Mutating a minibinder against a snail phosphatidylethanolamine-binding protein

The binder covers a surface made mostly of loops, where prolines and leucines lie among histidines and arginines. This surface belongs to a phosphatidylethanolamine-binding protein from Caenogastropoda, and the binder is a helical protein of 64 residues. All structures and binding changes described here are computed predictions, not experimental observations.

Target sequence: MAARHVPLVMLFLTSFVLTSWAASCTWQDAANPVSSVDCSHQGSVLTVTYQGHSVTCDQDLSSLDLQTAPRLHWSAAKASQTYLLLMLDPDAPTPCQPNLRYIVHWAAFVMGQNLHVTHEFVAYRSPHPPAGTPAHRYQLFLYEWGSGQSLNDLDLLGQLSSNHLRFDLENFKAVSHLHNEVVAFQIQYSR

Starting binder: MSEDELIDLIYELSYEESGGDPEEAAYLAMEYLAEAYRRKERRGFPSFKEALEEVARELERAQR

Predicted starting complex, target first:
């Protein structure tokens, strides 16, 4: 992959006379992000542990090994309720030019207070943003599943396993009648 | 081509590069789009679309 880049030495041009609007910017600079996570409410109830490290909502995890899926705990989870867990990157390929929003990193049915996986639609894929871009968010959402959903909704979840770019979260929520987002959590990661 | 069409083309070229692996194709496409963004920033005046065109041409050439 690195061999596909044009050698930088050949392309140094003086272009600083004109102001570039697209200066390096973070997801905070990208104005109002879609599916904002409220770490003071929804994000404070989920315990997320990576490799034995308990992490906090909005924490920058760039120094941690995220190759293995995190352990989750939510004490308010209803024992007989299936939840849909989604892990999404809204900031691909970069936060201010998120032309690939959303990349699906994990999609599974989970149950119990430890949110154990009962069925996996998209296997966990660790955060792996392009090197040298501003940090990407990786958002974890839980939705109550089963009320008002149909077998066609499972077919839509199966399509997530193809890792297609630009997963349309809002359309998915509307088509599947997915109204009850009960937990939202996010972390940041950069390479 | 529109910006969206160029992004789709880069994904298709990435899919061919990956040997038909959609997960690897998505990863490659993300890297190529990030490179286009970096070129737009570093080289001054190319729009993002022009940077995408340049990256797409390089990818097409590499597959010959």
């Amino acid at each position: 992959m690195a061999a596909r880049h044009v050698p930088l030495v050949m392309l140094f041009l003086t272009s600083f006379v004109l102001t570039s609007w697209a200066a390096s910017c973070t997801w905070q600079d990208a104005a109002n992000p879609v599916s904002s996570v409220d770490c003071s409410h929804q994000g404070s109830v989920l315990t997320v542990t990576y490799q034995g490290h308990s992490v906090t909502c909005d924490q920058d995890l760039s120094s941690l090994d995220l190759q293995t899926a995190p352990r989750l705990h939510w004490s308010a989870a209803k024992a007989s309720q299936t939840y849909l867990l989604l892990m999404l990157d809204p900031d691909a390929p970069t936060p201010c030019q998120p032309n690939l929003r959303y990349i699906v990193h994990w999609a599974a049915f989970v149950m119990g207070q430890n949110l154990h996986v009962t069925h996996e639609f998209v296997a966990y894929r660790s955060p792996h943003p392009p090197a040298g871009t501003p940090a990407h968010r990786y958002q974890l959402f839980l939705y109550e599943w089963g009320s008002g959903q149909s077998l066609n909704d499972l077919d839509l979840l199966g399509q997530l396993s193809s890792n297609h770019l630009r997963f349309d979260l809002e359309n998915f929520k509307a088509v599947s009648h997915l109204h009850n987002e009960v937990v939202a959590f996010q972390i940041q990661y950069s390479r | 081509m529109s910006e969206d069409e160029l992004i789709d083309l880069i994904y298709e070229l990435s899919y061919e590069e990956s040997g038909g692996d959609p997960e690897e194709a998505a990863y490659l496409a993300m890297e190529y789009l990030a490179e286009a963004y970096r070129r737009k920033e570093r080289r001054g005046f190319p729009s993002f679309k022009e940077a995408l065109e340049e990256v797409a041409r390089e990818l097409e050439r590499a597959q010959r």

The binder's second helix makes most of the contacts, with help from the first and third. Each trial mutates the baseline, meaning the best design so far, and is compared with it.

Trial 1. Binder Met30, in the second helix, rests against the target's Pro93, Leu100 and Pro130. What does Met30→Phe do? Prediction: The modelled interface deteriorates sharply, and the starting design remains the baseline. No reliable pose emerges, so new contacts cannot be assigned. A rigid ring may not fit where flexible methionine does.

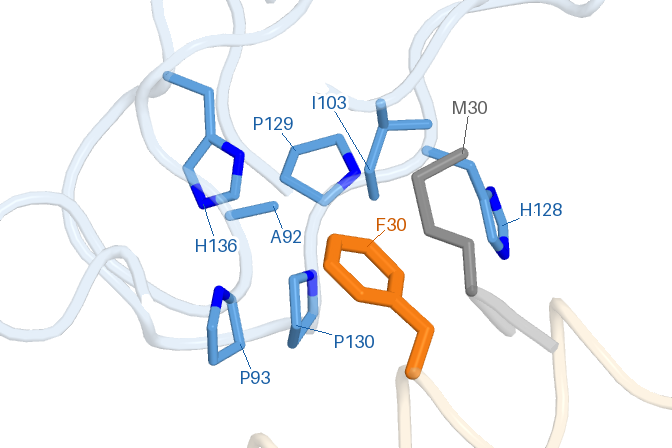
Met30→Phe near target Pro93, Ile103 and Pro130, with the old side chain gray, the new one orange and target residues blue. Here and below, any dashes link polar atoms that lie close in one sampled model; the discussion ignores those that don't recur across predictions.

Trial 2. One turn earlier, binder Ala26 touches the target's Leu165. How does Ala26→Ile fare? Prediction: The modelled interface improves, and Ile26 enters the baseline. It reaches target Ile103 and His164 as well as Leu165, probably filling a largely nonpolar space that alanine leaves open. The gain comes even though binder Met30 loses target Pro93 and binder Arg38 loses its hydrogen bond to the target's Ala131 backbone.

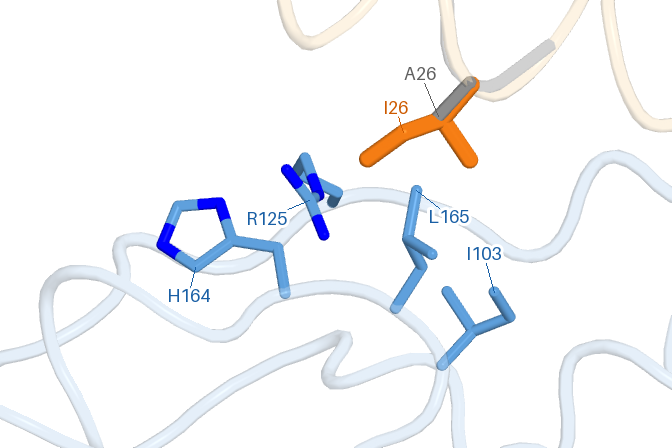
Ala26→Ile near target Ile103, His164 and Leu165, with the old binder overlaid on the new pose.

Trial 3. Binder Met30 now lies against the target's Ala92 and Pro130. What follows from Met30→Gln? Prediction: This mutation improves the modelled interface and is carried forward. Gln30 keeps Pro130 and trades Ala92 for target Ile103. Glutamine is slender and flexible like methionine, which may help it fit, but the contacts do not show why its polar tip is an advantage.

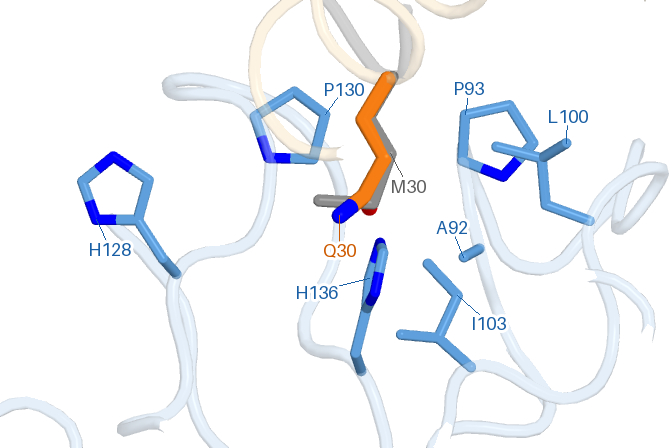
Met30→Gln among target Ala92, Ile103 and Pro130.

Trial 4. Binder Ala34, further along the second helix, meets the target's Pro130. What is the effect of Ala34→Ile? Prediction: The modelled interface is essentially unchanged, so Ala34 stays. Ile34 adds target Pro93, and the pose shifts. Binder Gln30 gains target Pro93 and Leu100, but binder Glu31 loses its salt bridge to target Arg191, and binder Tyr37 and Phe48 each lose some packing. Gains and losses appear to cancel.

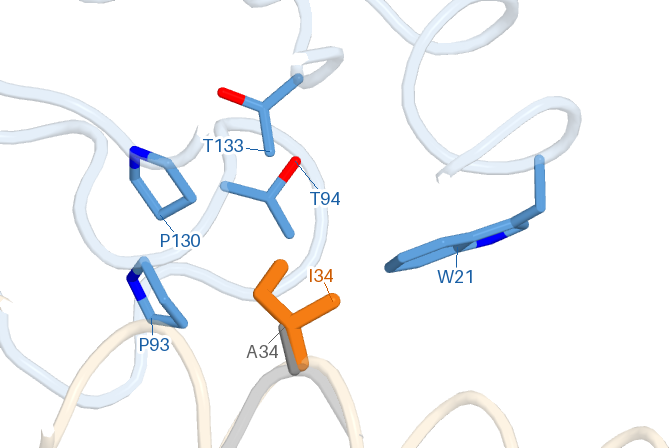
Ala34→Ile near target Pro93 and Pro130, with the old binder overlaid on the new pose.

Trial 5. Binder Glu41, late in the second helix, has no consistent contact with the target in this baseline. What happens with Glu41→Tyr? Prediction: The modelled interface deteriorates, and Glu41 is retained. The tyrosine touches target Ala22 while the pose shifts. That peripheral contact may not repay the repositioning, though the cause is unclear.

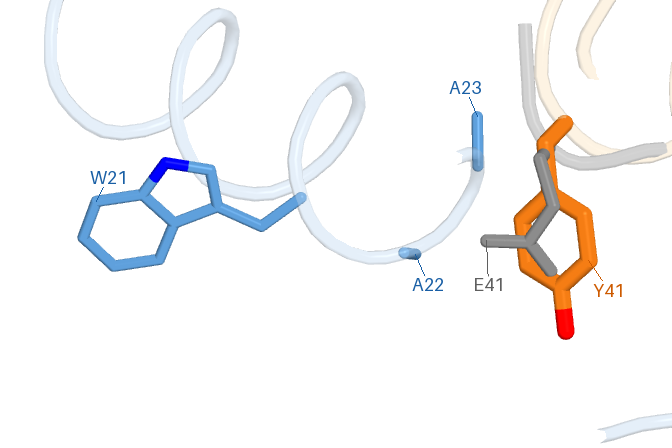
Glu41→Tyr beside target Trp21, Ala22 and Ala23.

Trial 6. Binder Gln30 sits against the target's Ile103 and Pro130. How does Gln30→Ile compare? Prediction: A large deterioration of the modelled interface leaves Gln30 in place. Ile30 adds target Pro93 and Leu100, and binder Tyr27 and Arg38 gain hydrogen bonds, yet binder Ile26 loses target Ile103. Isoleucine branches close to the backbone and, like phenylalanine, may be too bulky and stiff for a site that accepts methionine and glutamine.

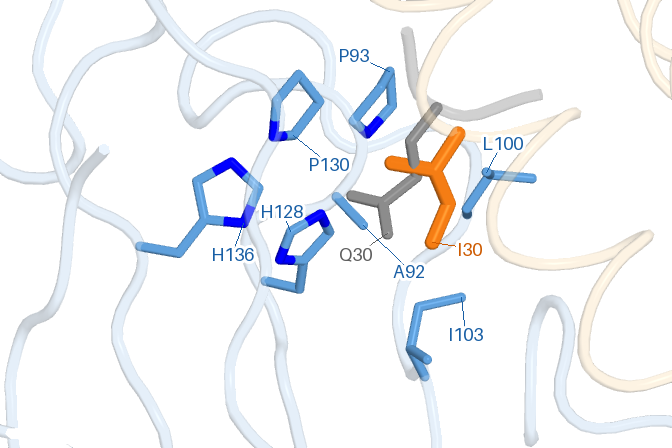
Gln30→Ile among target Pro93, Leu100, Ile103 and Pro130.

Trial 7. Early in the second helix, binder Glu23 leans on the target's Arg125. What comes of reversing its charge with Glu23→Arg? Prediction: The modelled interface holds about level, and the baseline keeps Glu23. Arg23 still touches Arg125 despite their like charges, and in a shifted pose binder Tyr27 touches Arg125 too. Glu23 forms no salt bridge here, which may be why its charge matters little.

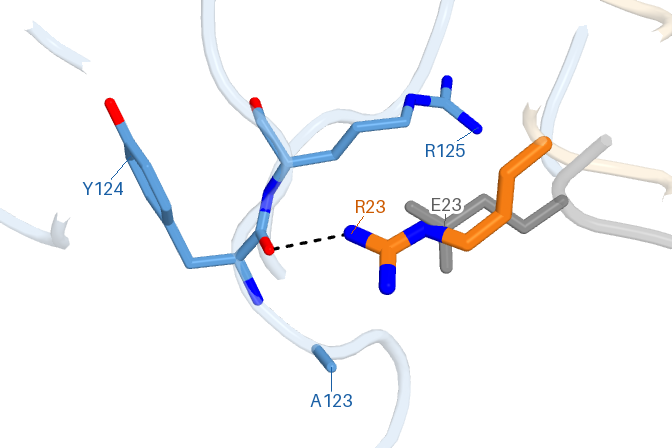
Glu23→Arg beside target Tyr124 and Arg125.

Trial 8. Binder Tyr27, in the second helix, lies against the target's His128. What does Tyr27→Glu bring? Prediction: The modelled interface improves, so Glu27 joins Ile26 and Gln30 in the baseline. It keeps the His128 contact, and binder Gln30 gains target Pro93. A slimmer side chain may let the helix settle, and a negative charge may suit nearby target Arg125, although no salt bridge appears.

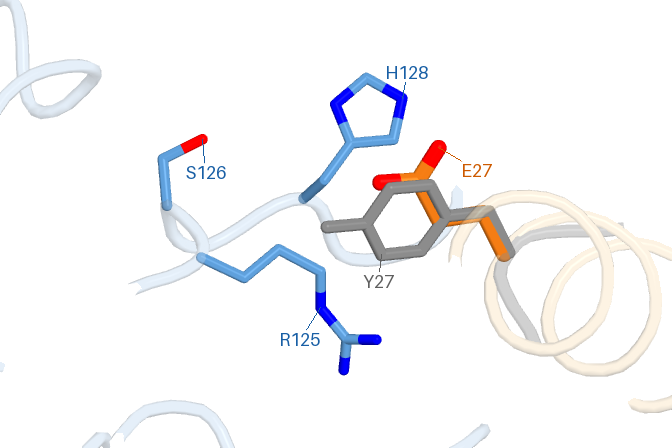
Tyr27→Glu near target Arg125 and His128.

Trial 9. In the first helix, binder Ile7 touches the target's Asn99. Where does Ile7→Leu lead? Prediction: The swap makes the modelled interface deteriorate and is discarded. Leu7 touches the same Asn99, so the contacts offer no explanation. The two side chains are isomers, which suggests that shape matters here.

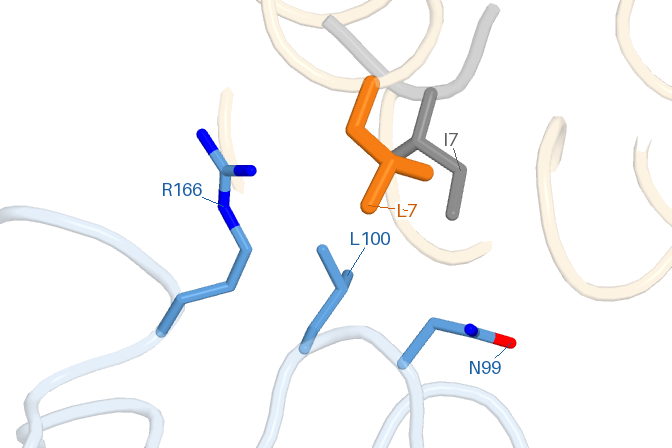
Ile7→Leu near target Asn99, Leu100 and Arg166.

Trial 10. Binder Glu27 rests on the target's His128. What happens when Glu27→Asp shortens it? Prediction: There is little change in the modelled interface, and Glu27 remains. Asp27 keeps His128 and forms a salt bridge with target Arg125, without a net benefit. Either acid seems to serve, perhaps because an exposed salt bridge adds little in competition with water.

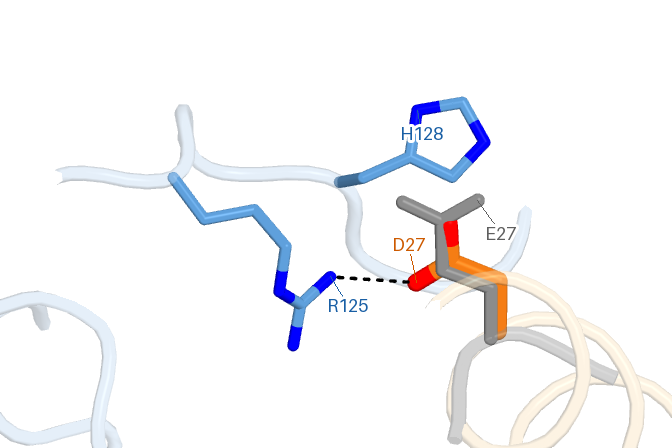
Glu27→Asp near target Arg125 and His128.

Trial 11. Binder Ile26 contacts the target's Ile103, His164 and Leu165. What is the result of Ile26→Thr? Prediction: With threonine the modelled interface deteriorates, so Ile26 stays. Thr26 keeps Ile103 and Leu165 but misses His164. The pose shifts, and binder Gln30 trades target Pro93 for Leu100. Like alanine, threonine is probably too small for this space, and its hydroxyl may suit the nonpolar neighbours poorly.

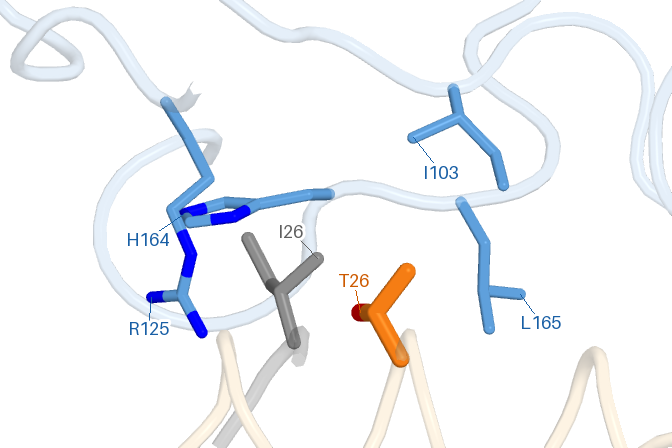
Ile26→Thr near target Ile103, His164 and Leu165.

Trial 12. Binder Glu31, midway along the second helix, lies on the target's Pro130 and forms a salt bridge with its Arg191. How does Glu31→Met turn out? Prediction: The modelled interface deteriorates, and Glu31 is kept. Met31 only grazes Pro130 and cannot pair with Arg191. Binder Glu23 and Glu27 gain polar contacts with target Arg125, but these apparently do not make up for the lost charge pair and packing.

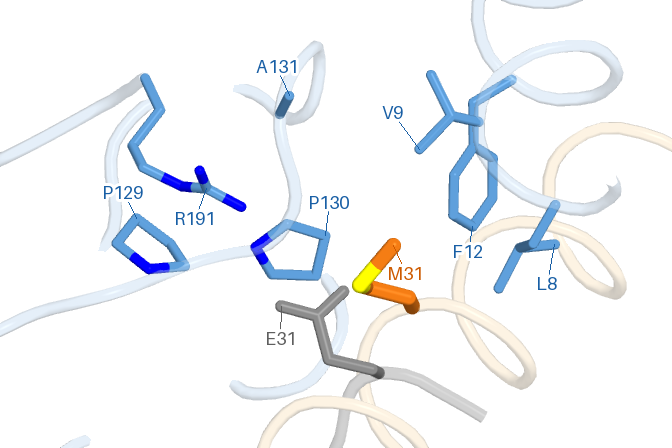
Glu31→Met near target Pro130, Ala131 and Arg191.

Trial 13. Binder Asp4, in the first helix, makes a salt bridge with the target's Arg166. What does Asp4→Gln change? Prediction: The mutation is dropped because the modelled interface deteriorates. Gln4 still touches Arg166 but has no charge to pair with it, and binder Gln30 loses a contact with target Ala92. The missing salt bridge is the likeliest cause.

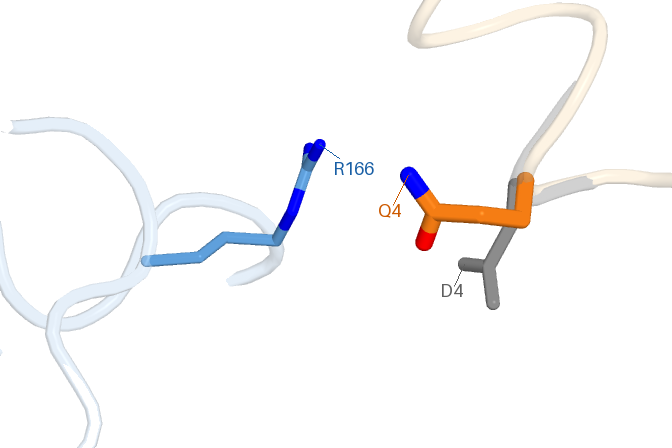
Asp4→Gln beside target Arg166.

Trial 14. The methyl group of binder Ala34 rests on the target's Pro130. What follows from Ala34→Gly? Prediction: The modelled interface deteriorates steeply, and the baseline retains alanine. Gly34 merely brushes target Pro93, Pro130 and Thr133. Binder Gln30 loses target Ala92 and Pro93, although binder Tyr37 and Arg38 gain contacts. Since isoleucine is tolerated here, the likely problem is having no side chain, which removes packing and can destabilize a helix.

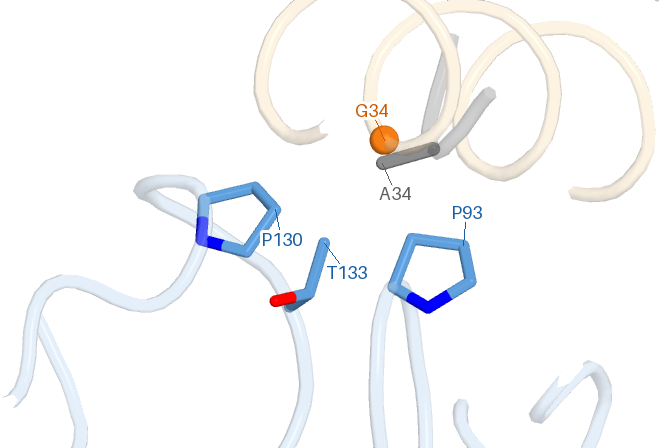
Ala34→Gly near target Pro93, Pro130 and Thr133.

Trial 15. Binder Glu23 still lies against the target's Arg125. How does Glu23→Leu fare? Prediction: The modelled interface stays much the same, and the baseline stands. Leu23 keeps Arg125 and also reaches target His164. With acidic, basic and nonpolar residues performing alike, this position seems permissive.

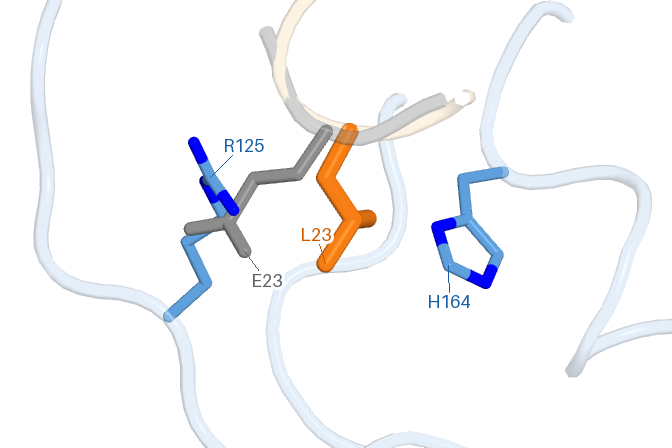
Glu23→Leu near target Arg125 and His164.

The best design is the baseline set in trial 8, carrying Ala26→Ile/Tyr27→Glu/Met30→Gln. Its modelled interface is greatly improved over the start and is predicted with confidence.

Final binder: MSEDELIDLIYELSYEESGGDPEEAIELAQEYLAEAYRRKERRGFPSFKEALEEVARELERAQR

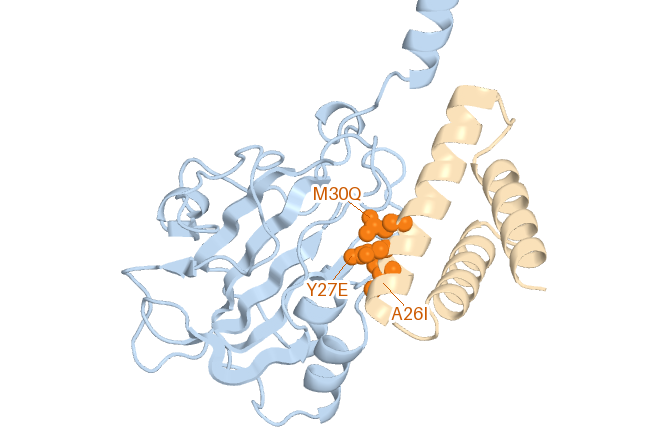
The final complex, with the target pale blue, the binder pale orange and the side chains that differ from the start as orange spheres.

For this target, the predictions favor a closely fitted second helix. Binder position 26 does best with a substantial nonpolar side chain, isoleucine, against target Ile103, His164 and Leu165. Position 30 favors slender, flexible glutamine among target Ala92, Pro93, Ile103 and Pro130. Position 34 needs a side chain against Pro130, and alanine is enough. Binder Leu33, Tyr37 and Phe48 add packing in the model, but their importance is untested.

Around this core, the predictions favor acids at binder position 4 for target Arg166, at 31 for Arg191, and at 27 beside His128 and Arg125. Binder Asp8 also pairs with Arg166, though it is never varied. Position 7 prefers isoleucine to leucine, while position 23 accepts varied chemistry. The predictions argue against phenylalanine or isoleucine at 30, glycine at 34, alanine or threonine at 26, tyrosine at 27 or 41, and removing the charge at 4 or 31. Extra contacts alone are no guarantee of better predicted binding.